An aspartate sits on a short helix near the start of our target, a ketosteroid isomerase-like protein from Kitasatospora kifunensis. Its side chain offers a negative charge and oxygens that accept hydrogen bonds. What should a nanobody put against it, and against the surface around it? Every structure and every effect on binding that we discuss is predicted by computer, not measured.

The target sequence: MVNLSADELADLHAEDAVYEFPLLTPGRPERYRNQAEIRQGFGAAWAAAPVRVEEIRSVVVHETTDPEVIVAEQQAFATITGTSRSFTLPFLLVMRVRDGRIVHVRDYADALRGAFELGRLAVVVDSLTASR

The starting nanobody: EVQLQASGGGLVQAGGSLRLSCAASGSIVAAPSMAWYRQSPGKERELVAKSTNSRTEYADSVKGRFTISNDAAKNTVDLQMNSLKPEDTAVYYCNAKVLVIRKKRLVLADVWGQGTQVTVSS

A model of the two together, with the target as the first chain:
């Protein structure tokens, strides 16, 4: 799934779909409450990110005993803007699908690796420890 | 495997109407867009109408005359063509972008149906 725009990503989802980030994910809200928020939120985040996502790799999909629920293990392959340096970022999606649309997602991303690869680890640590 | 089956073409007099239908079969995780294209002899295939979850889009030449509609539960997309003109004569193709599971992986596939001939006589 390479070259998805925020519009194309949002169009996978139902109008009232909920998209959650259950793990601490700096710079993201806890959730987007509907398709419009998914579109706007990913659009803003991707425009601000200092990376170009070259490819989203599907590693494996697990079907569950609930026929509406699947679990997708994914990797983002990204290049840091203005450099030749690239990295992979694993993430896991727990998705509920209904009537040809995604209605709910929990997005478990490796935010620590993301911060490390972007040289933002100290900034994140300082932010979190200052609030203690 | 996802397949698109188009139907409803034929011969019609100018000013008449036709309804094209396209049905998708197979296991689909999500279908973010479905569209109709057409191709006249000697010309490139052109978009006629596109339906996404958030919007519809029409070629200028068909606005007000054609209406695209979909039924996500049935995985169908229809094109109602009214006030047909000889210029609408073409082979019409349905198209869908679909998210599917293939070999335990998520794949976004671009799928095309076989064409259906629409001929509008003057």
């Amino acid at each position: 799934m390479v070259n998805l725009s925020a519009d194309e990503l949002a169009d996978l989802h139902a109008e009232d779909a909920v998209y959650e980030f259950p793990l601490l994910t700096p710079g993201r809200p806890e959730r987007y409450r509907n398709q419009a928020e998914i579109r706007q939120g990913f659009g803003a985040a991707w425009a601000a990110a200092p990376v170009r996502v070259e490819e989203i790799r599907s590693v494996v999909v697990h079907e569950t005993t609930d026929p509406e629920v699947i679990v997708a293990e994914q990797q983002a392959f990204a290049t840091i803007t203005g450099t030749s340096r690239s990295f992979t970022l694993p993430f896991l999606l727990v998705m509920r699908v209904r009537d040809g649309r995604i209605v709910h997602v929990r997005d478990y991303a490796d935010a620590l690796r993301g911060a490390f690869e972007l040289g933002r680890l100290a900034v994140v640590v300082d932010s979190l420890t200052a609030s203690r | 495997e996802v397949q698109l089956q188009a139907s409803g073409g034929g011969l019609v007099q100018a000013g008449g109407s036709l309804r094209l239908s396209c049905a998708a079969s197979g296991s689909i995780v999500a279908a973010p867009s479905m569209a109709w294209y057409r191709q006249s002899p000697g010309k490139e295939r052109e978009l006629v109408a596109k339906s996404t979850n958030s919007r519809t889009e029409y070629a200028d030449s068909v606005k007000g005359r054609f209406t695209i509609s979909n039924d996500a539960a049935k995985n169908t997309v229809d094109l109602q063509m009214n006030s047909l003109k000889p210029e609408d004569t073409a082979v019409y193709y349905c198209n869908a972008k679909v998210l599917v599971i293939r070999k335990k992986r998520l794949v976004l596939a671009d799928v095309w149906g076989q064409g259906t001939q629409v001929t509008v006589s003057s």

We number straight along each chain, with no antibody scheme. The aspartate is the target's D11, and the binder's CDR2 loop meets it. CDR1 lies over the target's L12 and around G100, while CDR3 runs from the target's N-terminus to the strand carrying S58 and V61. Every swap is in the binder, and each is made on the working design, the best so far.

## Leucine at 52

The binder's T52 rests against the target's D11. Would T52→L hurt its grip? Yes, binding is predicted to weaken. Leucine still touches D11, but it probably suits a charged neighbor less well than the smaller, polar threonine. We keep the starting design.

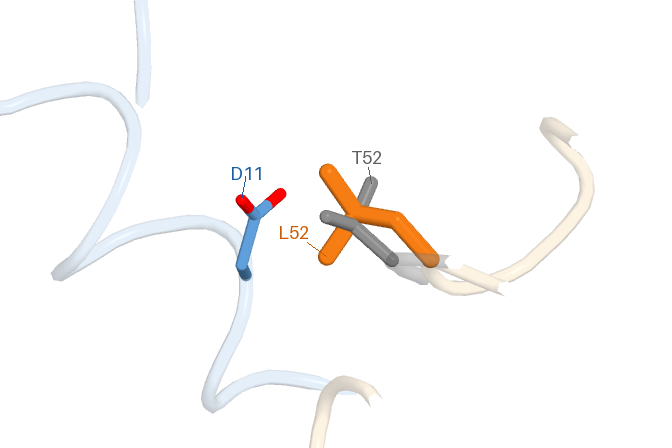
T52→L beside the target's D11, with the old side chain gray, the new one orange and target residues blue. Throughout, dashed lines are the polar contacts of just the one model drawn; a bond that most other predictions lack is treated as absent in the text.

## Positions 32, 54 and 99

P32 lies against the target's D11 and L12, S54 hydrogen-bonds to its D11 and R39, and L99 touches its M1 and L12. Do P32→Y, S54→D and L99→I weaken or strengthen the grip? They weaken it greatly in the prediction.

Tyrosine adds contact with the target's E8, but isoleucine loses M1, and aspartate gives up the serine's hydrogen bonds and merely grazes E15. An acid so near the target's D11 may be repelled, though we cannot separate the swaps.

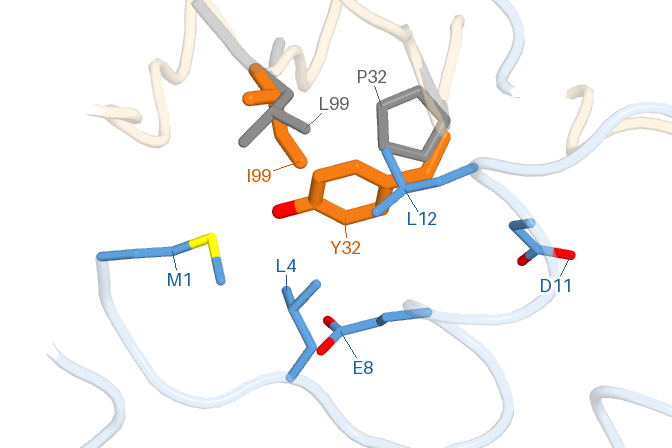
P32→Y and L99→I with the target's M1, L4, E8, D11 and L12.

## Positions 54, 104 and 105

S54 links the target's D11 and R39, K104 pairs backbone to backbone with its V61, and R105 leans on its S58. With S54→D, K104→Y and R105→K, is binding tightened or loosened? Much loosened, by the look of the model.

No reliable bound arrangement emerges, so we have no new contacts to read. The recurring aspartate is a suspect, but the CDR3 swaps could contribute.

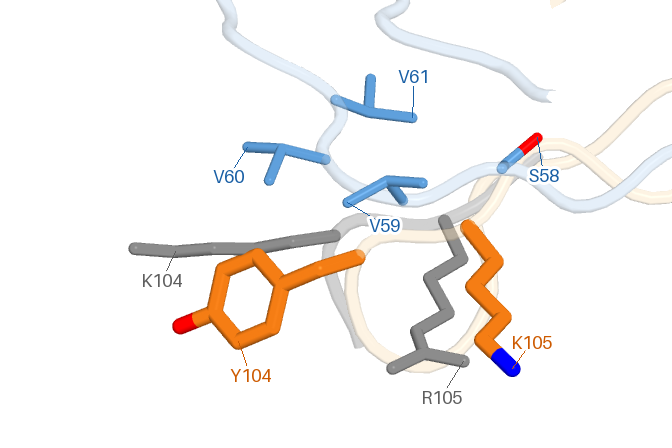
K104→Y and R105→K along the target's S58, V59, V60 and V61.

## Proline at 30, with CDR3 charges

A30 touches the target's L12 and R105 its S58, while R102 and K103 have no lasting contact. Would A30→P, R102→E, K103→D and R105→Q hurt the grip? Yes, predicted binding falls sharply.

The model cannot place this binder with confidence. Proline restricts the backbone and might distort CDR1, but CDR3 also loses much positive charge, so the cause stays open.

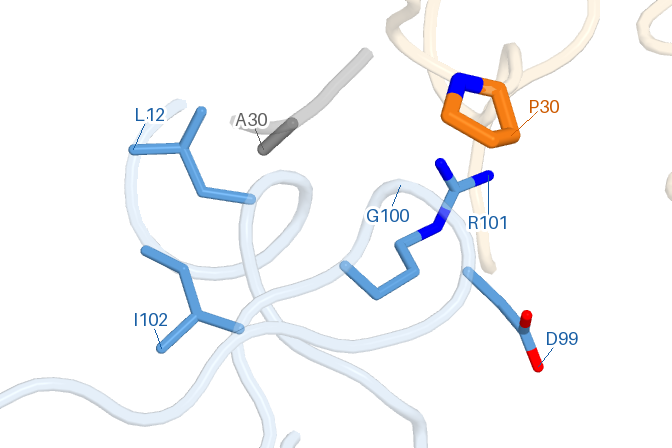
A30→P, laid onto the working design's pose, near the target's L12, G100 and R101.

## Positions 30, 31 and 104

A30 sits on the target's L12. A31 uses its backbone to bond with the target's G100 and R101, as K104 does with V61. Do A30→H, A31→S and K104→F weaken or strengthen the grip? They are expected to weaken it severely.

Again the placement is uncertain. Backbone bonds need the chains to come close, and a histidine ring may crowd CDR1, though that is only one possibility.

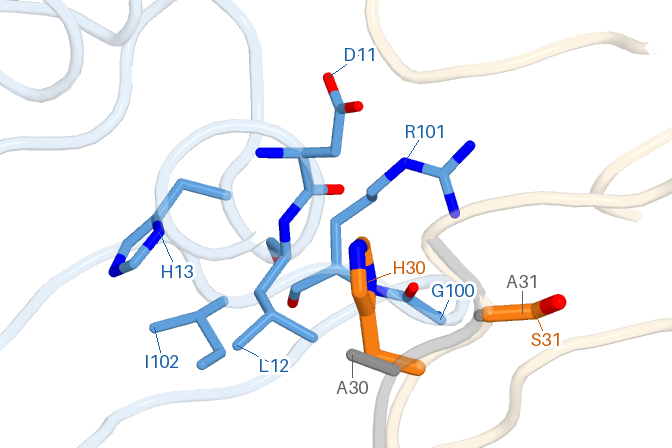
A30→H and A31→S, overlaid on the working design's pose, with the target's L12, G100 and R101.

## Positions 32, 54, 99 and 105

P32 meets the target's D11 and L12, S54 its D11 and R39, L99 its M1 and L12, and R105 its S58. With P32→Y, S54→G, L99→M and R105→N, is binding tightened or loosened? Considerably loosened, the prediction says.

Asparagine keeps the target's S58 and methionine keeps only L12, while tyrosine trades L12 for E8. Glycine has no hydroxyl and makes no stable contact. Lost hydrogen bonds and poorer cover of L12 are both plausible costs.

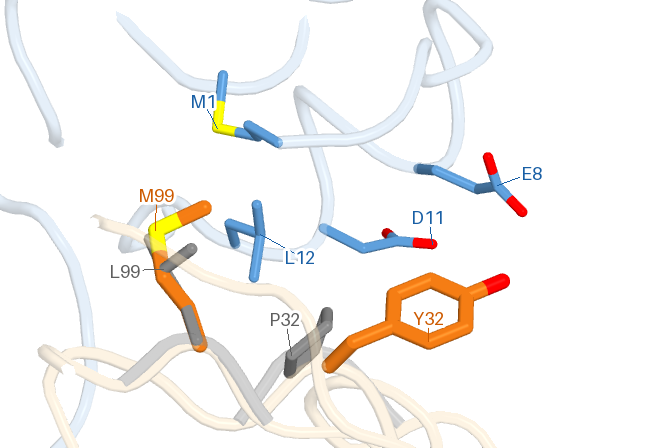
P32→Y and L99→M with the target's M1, E8, D11 and L12.

## Arginine at 54, with CDR3 swaps

S54 bonds to the target's D11 and R39, I101 nestles against its V61 and I70, R105 touches S58, and L108 brushes M1 and L4. Would S54→R, I101→L, R105→Q and L108→R hurt the grip? Yes, modelled binding weakens.

R54 forms a salt bridge with the target's D11 and reaches D7, but brings its positive charge close to R39. Q105 bonds to the backbone of the target's S58, and R108 only skims L4 and E8. L101 trades the target's I70 for E63, and the binder's V29 loses I70 too. Repulsion and lost nonpolar contact may outweigh the gains.

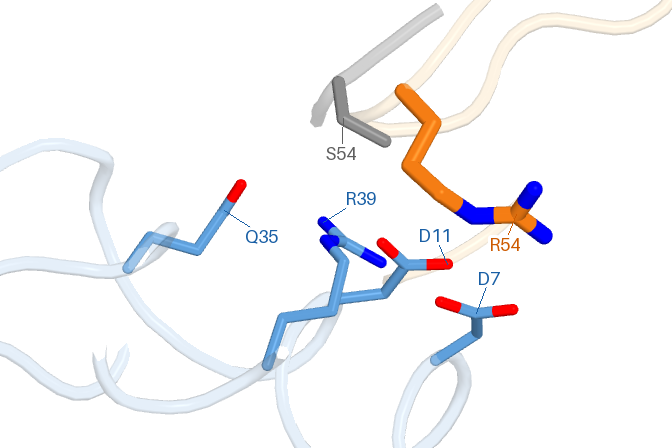
S54→R among the target's D7, D11, Q35 and R39.

## Isoleucine at 108

The working design is still the starting sequence, where L108 brushes the target's M1 and L4. Does L108→I weaken or strengthen the grip? Neither, as predicted binding is essentially unchanged. Isoleucine makes no lasting contact, and leucine presumably had little to lose. We keep leucine.

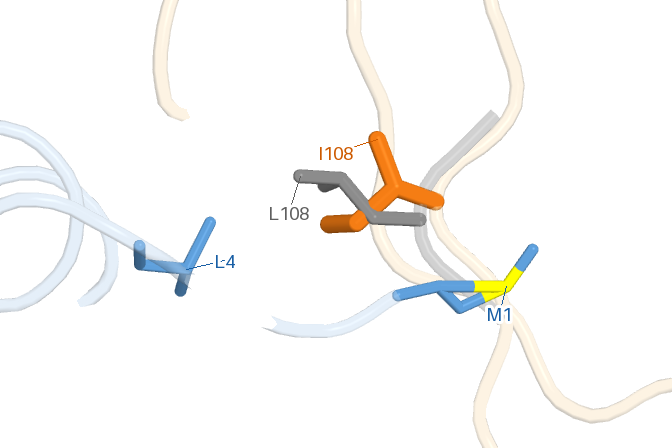
L108→I near the target's M1 and L4.

## Positions 99, 101 and 104

L99 touches the target's M1 and L12, I101 its V61 and I70, and K104 the backbone of V61. With L99→I, I101→L and K104→D, is binding tightened or loosened? Greatly loosened, as computed.

No dependable pose appears. Leucine and isoleucine branch at different places, so exchanging them may spoil a fit, and the charge reversal at 104 could also matter.

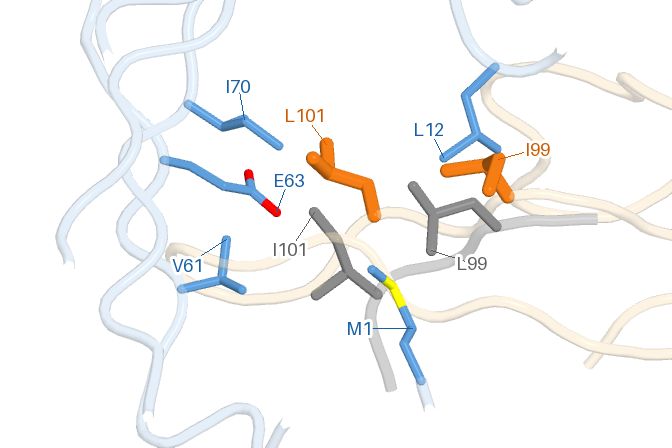
L99→I and I101→L, laid onto the working design's pose, with the target's M1, L12, V61 and I70.

## Positions 31, 53, 54 and 106

A31 bonds to the target's G100 and R101. N53 touches its D11 and R101 and bonds to the H13 backbone, while S54 bonds to D11 and R39. L106 lies on the target's V61 and makes a backbone bond to S58. Would A31→H, N53→Q, S54→Y and L106→F hurt the grip? Yes, the predicted loss is large.

The model finds no convincing way to seat the binder. Every swap adds bulk at an existing contact, so crowding is a reasonable guess.

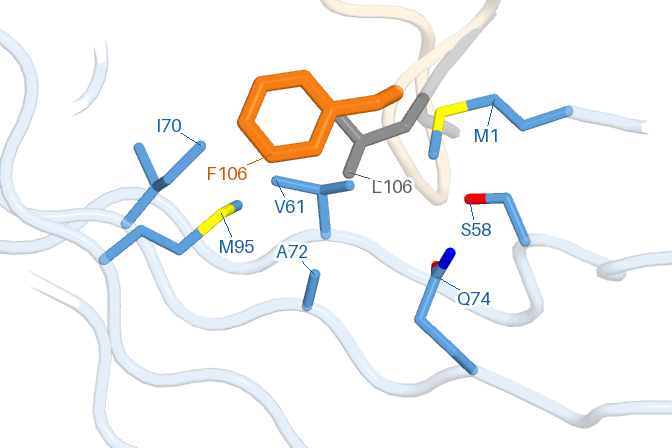
L106→F, overlaid on the working design's pose, near the target's S58, V61, I70 and A72.

## Positions 30, 32 and 53

A30 touches the target's L12, P32 its D11 and L12, and N53 its D11, R101 and H13 backbone. Do A30→S, P32→V and N53→S weaken or strengthen the grip? They strengthen it in the prediction, and this becomes the working design.

S30 stays against the target's L12 and adds hydrogen bonds to the backbone of L12 and G100. V32 lies on the target's E8 and L12. S53 bonds to both backbone and side chain of the target's D11, and to Q35. Small hydroxyl groups seem to suit these close polar partners, although no swap earns the credit alone.

Other contacts shift too. The binder's framework A72 meets the target's R101, L106 meets the target's own A72, and L108 settles on its L4. V29 loosens from the target's I70, and A31 loses its bond to G100.

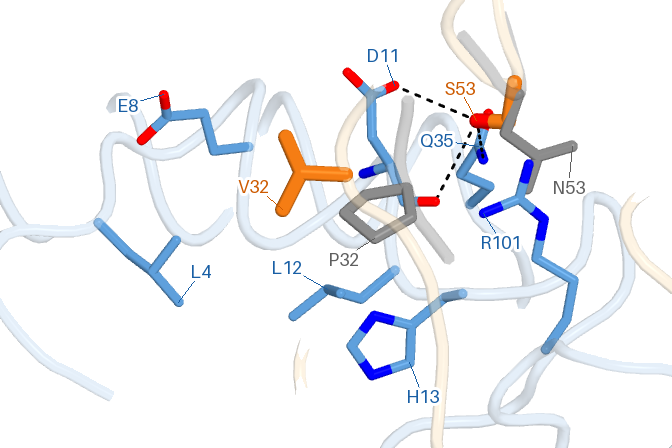
N53→S and P32→V with the target's E8, D11, L12 and Q35.

## Positions 29, 30, 52 and 54

V29 skims the target around I70 and V97, S30 bonds to its L12 and G100 backbone, T52 touches D11, and S54 bonds to D11 and R39. With V29→L, S30→D, T52→S and S54→G, is binding tightened or loosened? Markedly loosened, by the look of the model.

The pose is too uncertain to read. Aspartate and glycine both lack serine's hydrogen-bond-donating hydroxyl, which may be part of the reason.

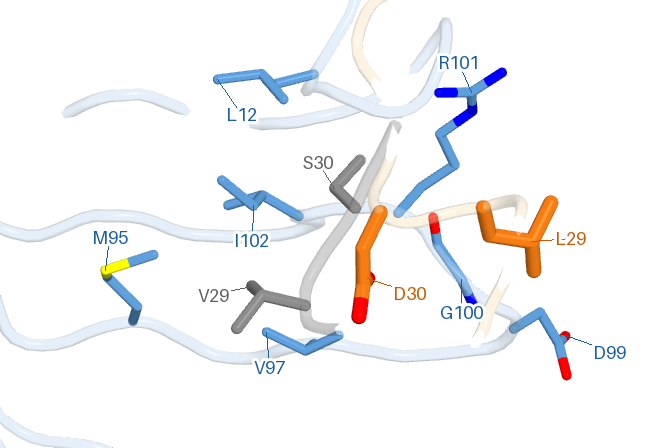
S30→D and V29→L, laid onto the working design's pose, with the target's L12, V97 and G100.

## Positions 52, 54 and 97

T52 touches the target's D11, S54 bonds to its D11 and R39, and K97 forms a salt bridge with its E8. Would T52→K, S54→Y and K97→R hurt the grip? Yes, predicted binding drops steeply.

Yet K52 makes salt bridges with the target's D7 and D11, and R97 keeps the one with E8. Y54 turns to the target's E15 and Q35, leaving D11 and R39, and S53 loses its bond to the D11 backbone. The added charge pairing apparently cannot replace those close hydrogen bonds.

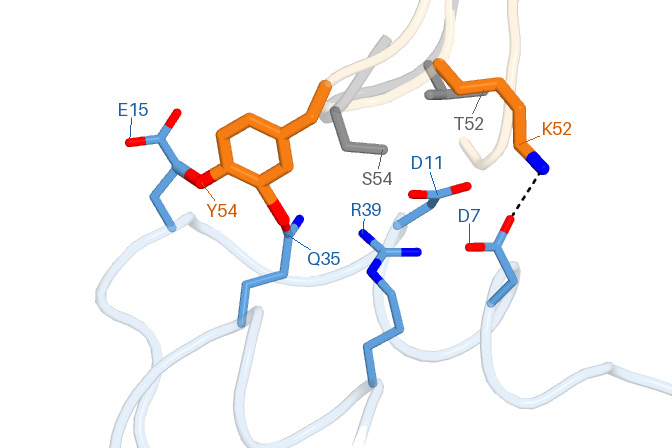
S54→Y and T52→K with the target's D7, D11, E15, Q35 and R39.

## Position 108 again

In the working design, L108 now rests on the target's L4. Does L108→I weaken or strengthen the grip? It strengthens the predicted grip, and we carry it forward.

Isoleucine lies against the target's V2 as well as L4, and the binder's framework A73 gains a backbone bond with the target's D99. Why did this swap make no difference earlier? The intervening CDR1 and CDR2 swaps probably seat the binder so that isoleucine can reach this nonpolar patch.

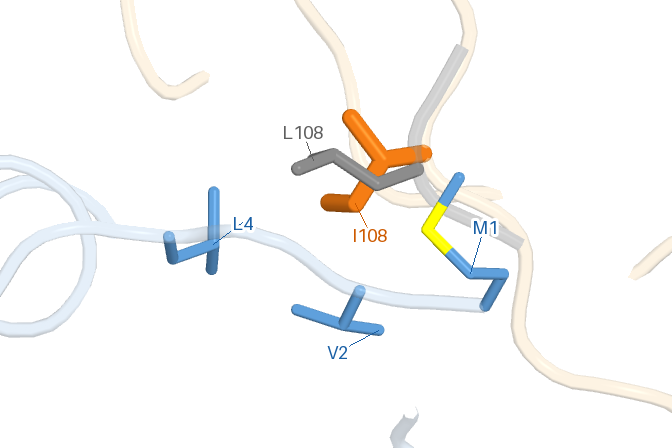
L108→I with the target's M1, V2 and L4.

## Positions 31, 32, 54 and 99

A31 bonds to the target's R101, V32 touches its E8 and L12, S54 bonds to D11 and R39, and L99 lies on L12. With A31→F, V32→L, S54→D and L99→F, is binding tightened or loosened? Far looser, according to the model.

No trustworthy placement results. Larger side chains may crowd the target's L12, and the acid at 54 may again be repelled by D11.

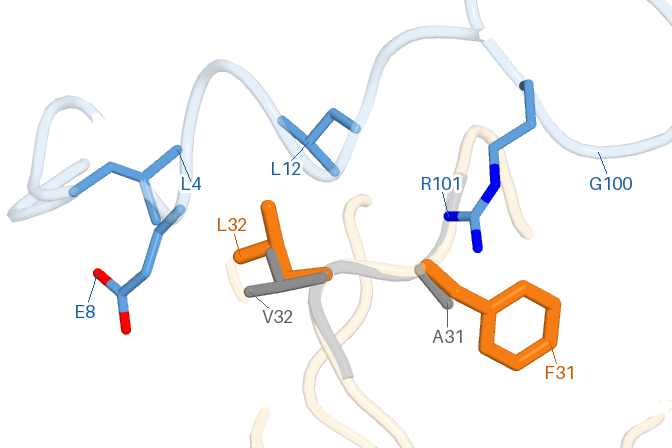
V32→L and A31→F, overlaid on the working design's pose, with the target's E8, L12, G100 and R101.

## Positions 57, 98, 102 and 103

The binder's E57, V98, R102 and K103 have no lasting contact with the target. Would E57→D, V98→L, R102→E and K103→D hurt the grip? No, it is predicted to improve, and we keep all four.

The new residues make no lasting contact either, so contacts do not explain the gain. R102→E and K103→D appeared earlier alongside A30→P and R105→Q, which casts suspicion on those companions, though the rest of the binder has changed since.

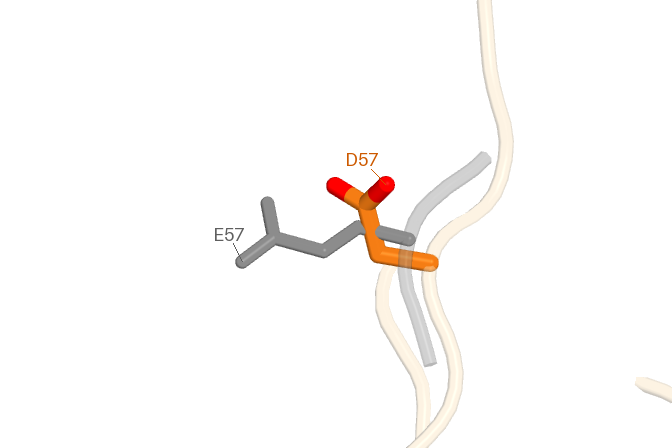
E57→D, with no target residue close enough to be drawn.

## What the target asks of a binder

That last design is the best overall, with a confidently modelled interface and far better predicted binding than the start. It carries A30→S, P32→V, N53→S, E57→D, V98→L, R102→E, K103→D and L108→I.

Its sequence: EVQLQASGGGLVQAGGSLRLSCAASGSIVSAVSMAWYRQSPGKERELVAKSTSSRTDYADSVKGRFTISNDAAKNTVDLQMNSLKPEDTAVYYCNAKLLVIEDKRLVIADVWGQGTQVTVSS

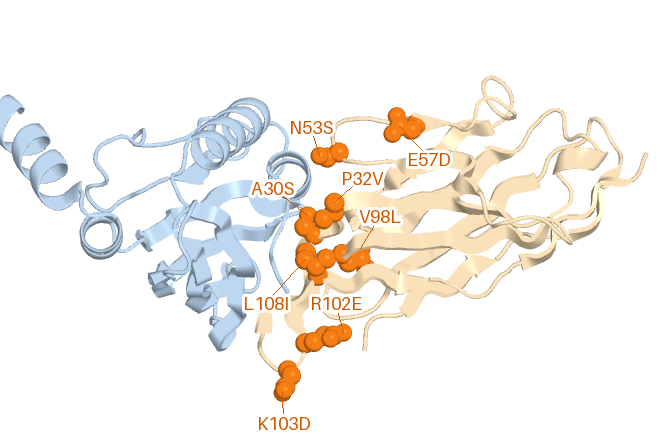
The whole final complex, with the target pale blue, the binder pale orange and side chains that differ from the start as orange spheres.

The predictions favor small hydroxyl side chains around the target's D11: threonine at the binder's 52, and serines at 53 and 54 that also reach the target's Q35 and R39. Every design replacing S54 fares worse, though that swap never comes alone. In CDR1 they favor serine at 30 for backbone partners, alanine at 31, and a compact valine at 32 that joins L99 on the target's L12.

In CDR3, the favored design keeps K97 opposite the target's E8, and residues 104 to 106 hydrogen-bonded along the target's strand from S58 to V61. It puts branched nonpolar side chains on nonpolar patches: I101 on the target's V61 and I70, L106 on its V61 and A72, and I108 on its V2 and L4.

The predictions lean against leucine at 52 and, less certainly, against rings at 30 to 32, acids at 30 or 54, and long positive side chains that gain a salt bridge with the target's D11 at the expense of the hydrogen bonds around it.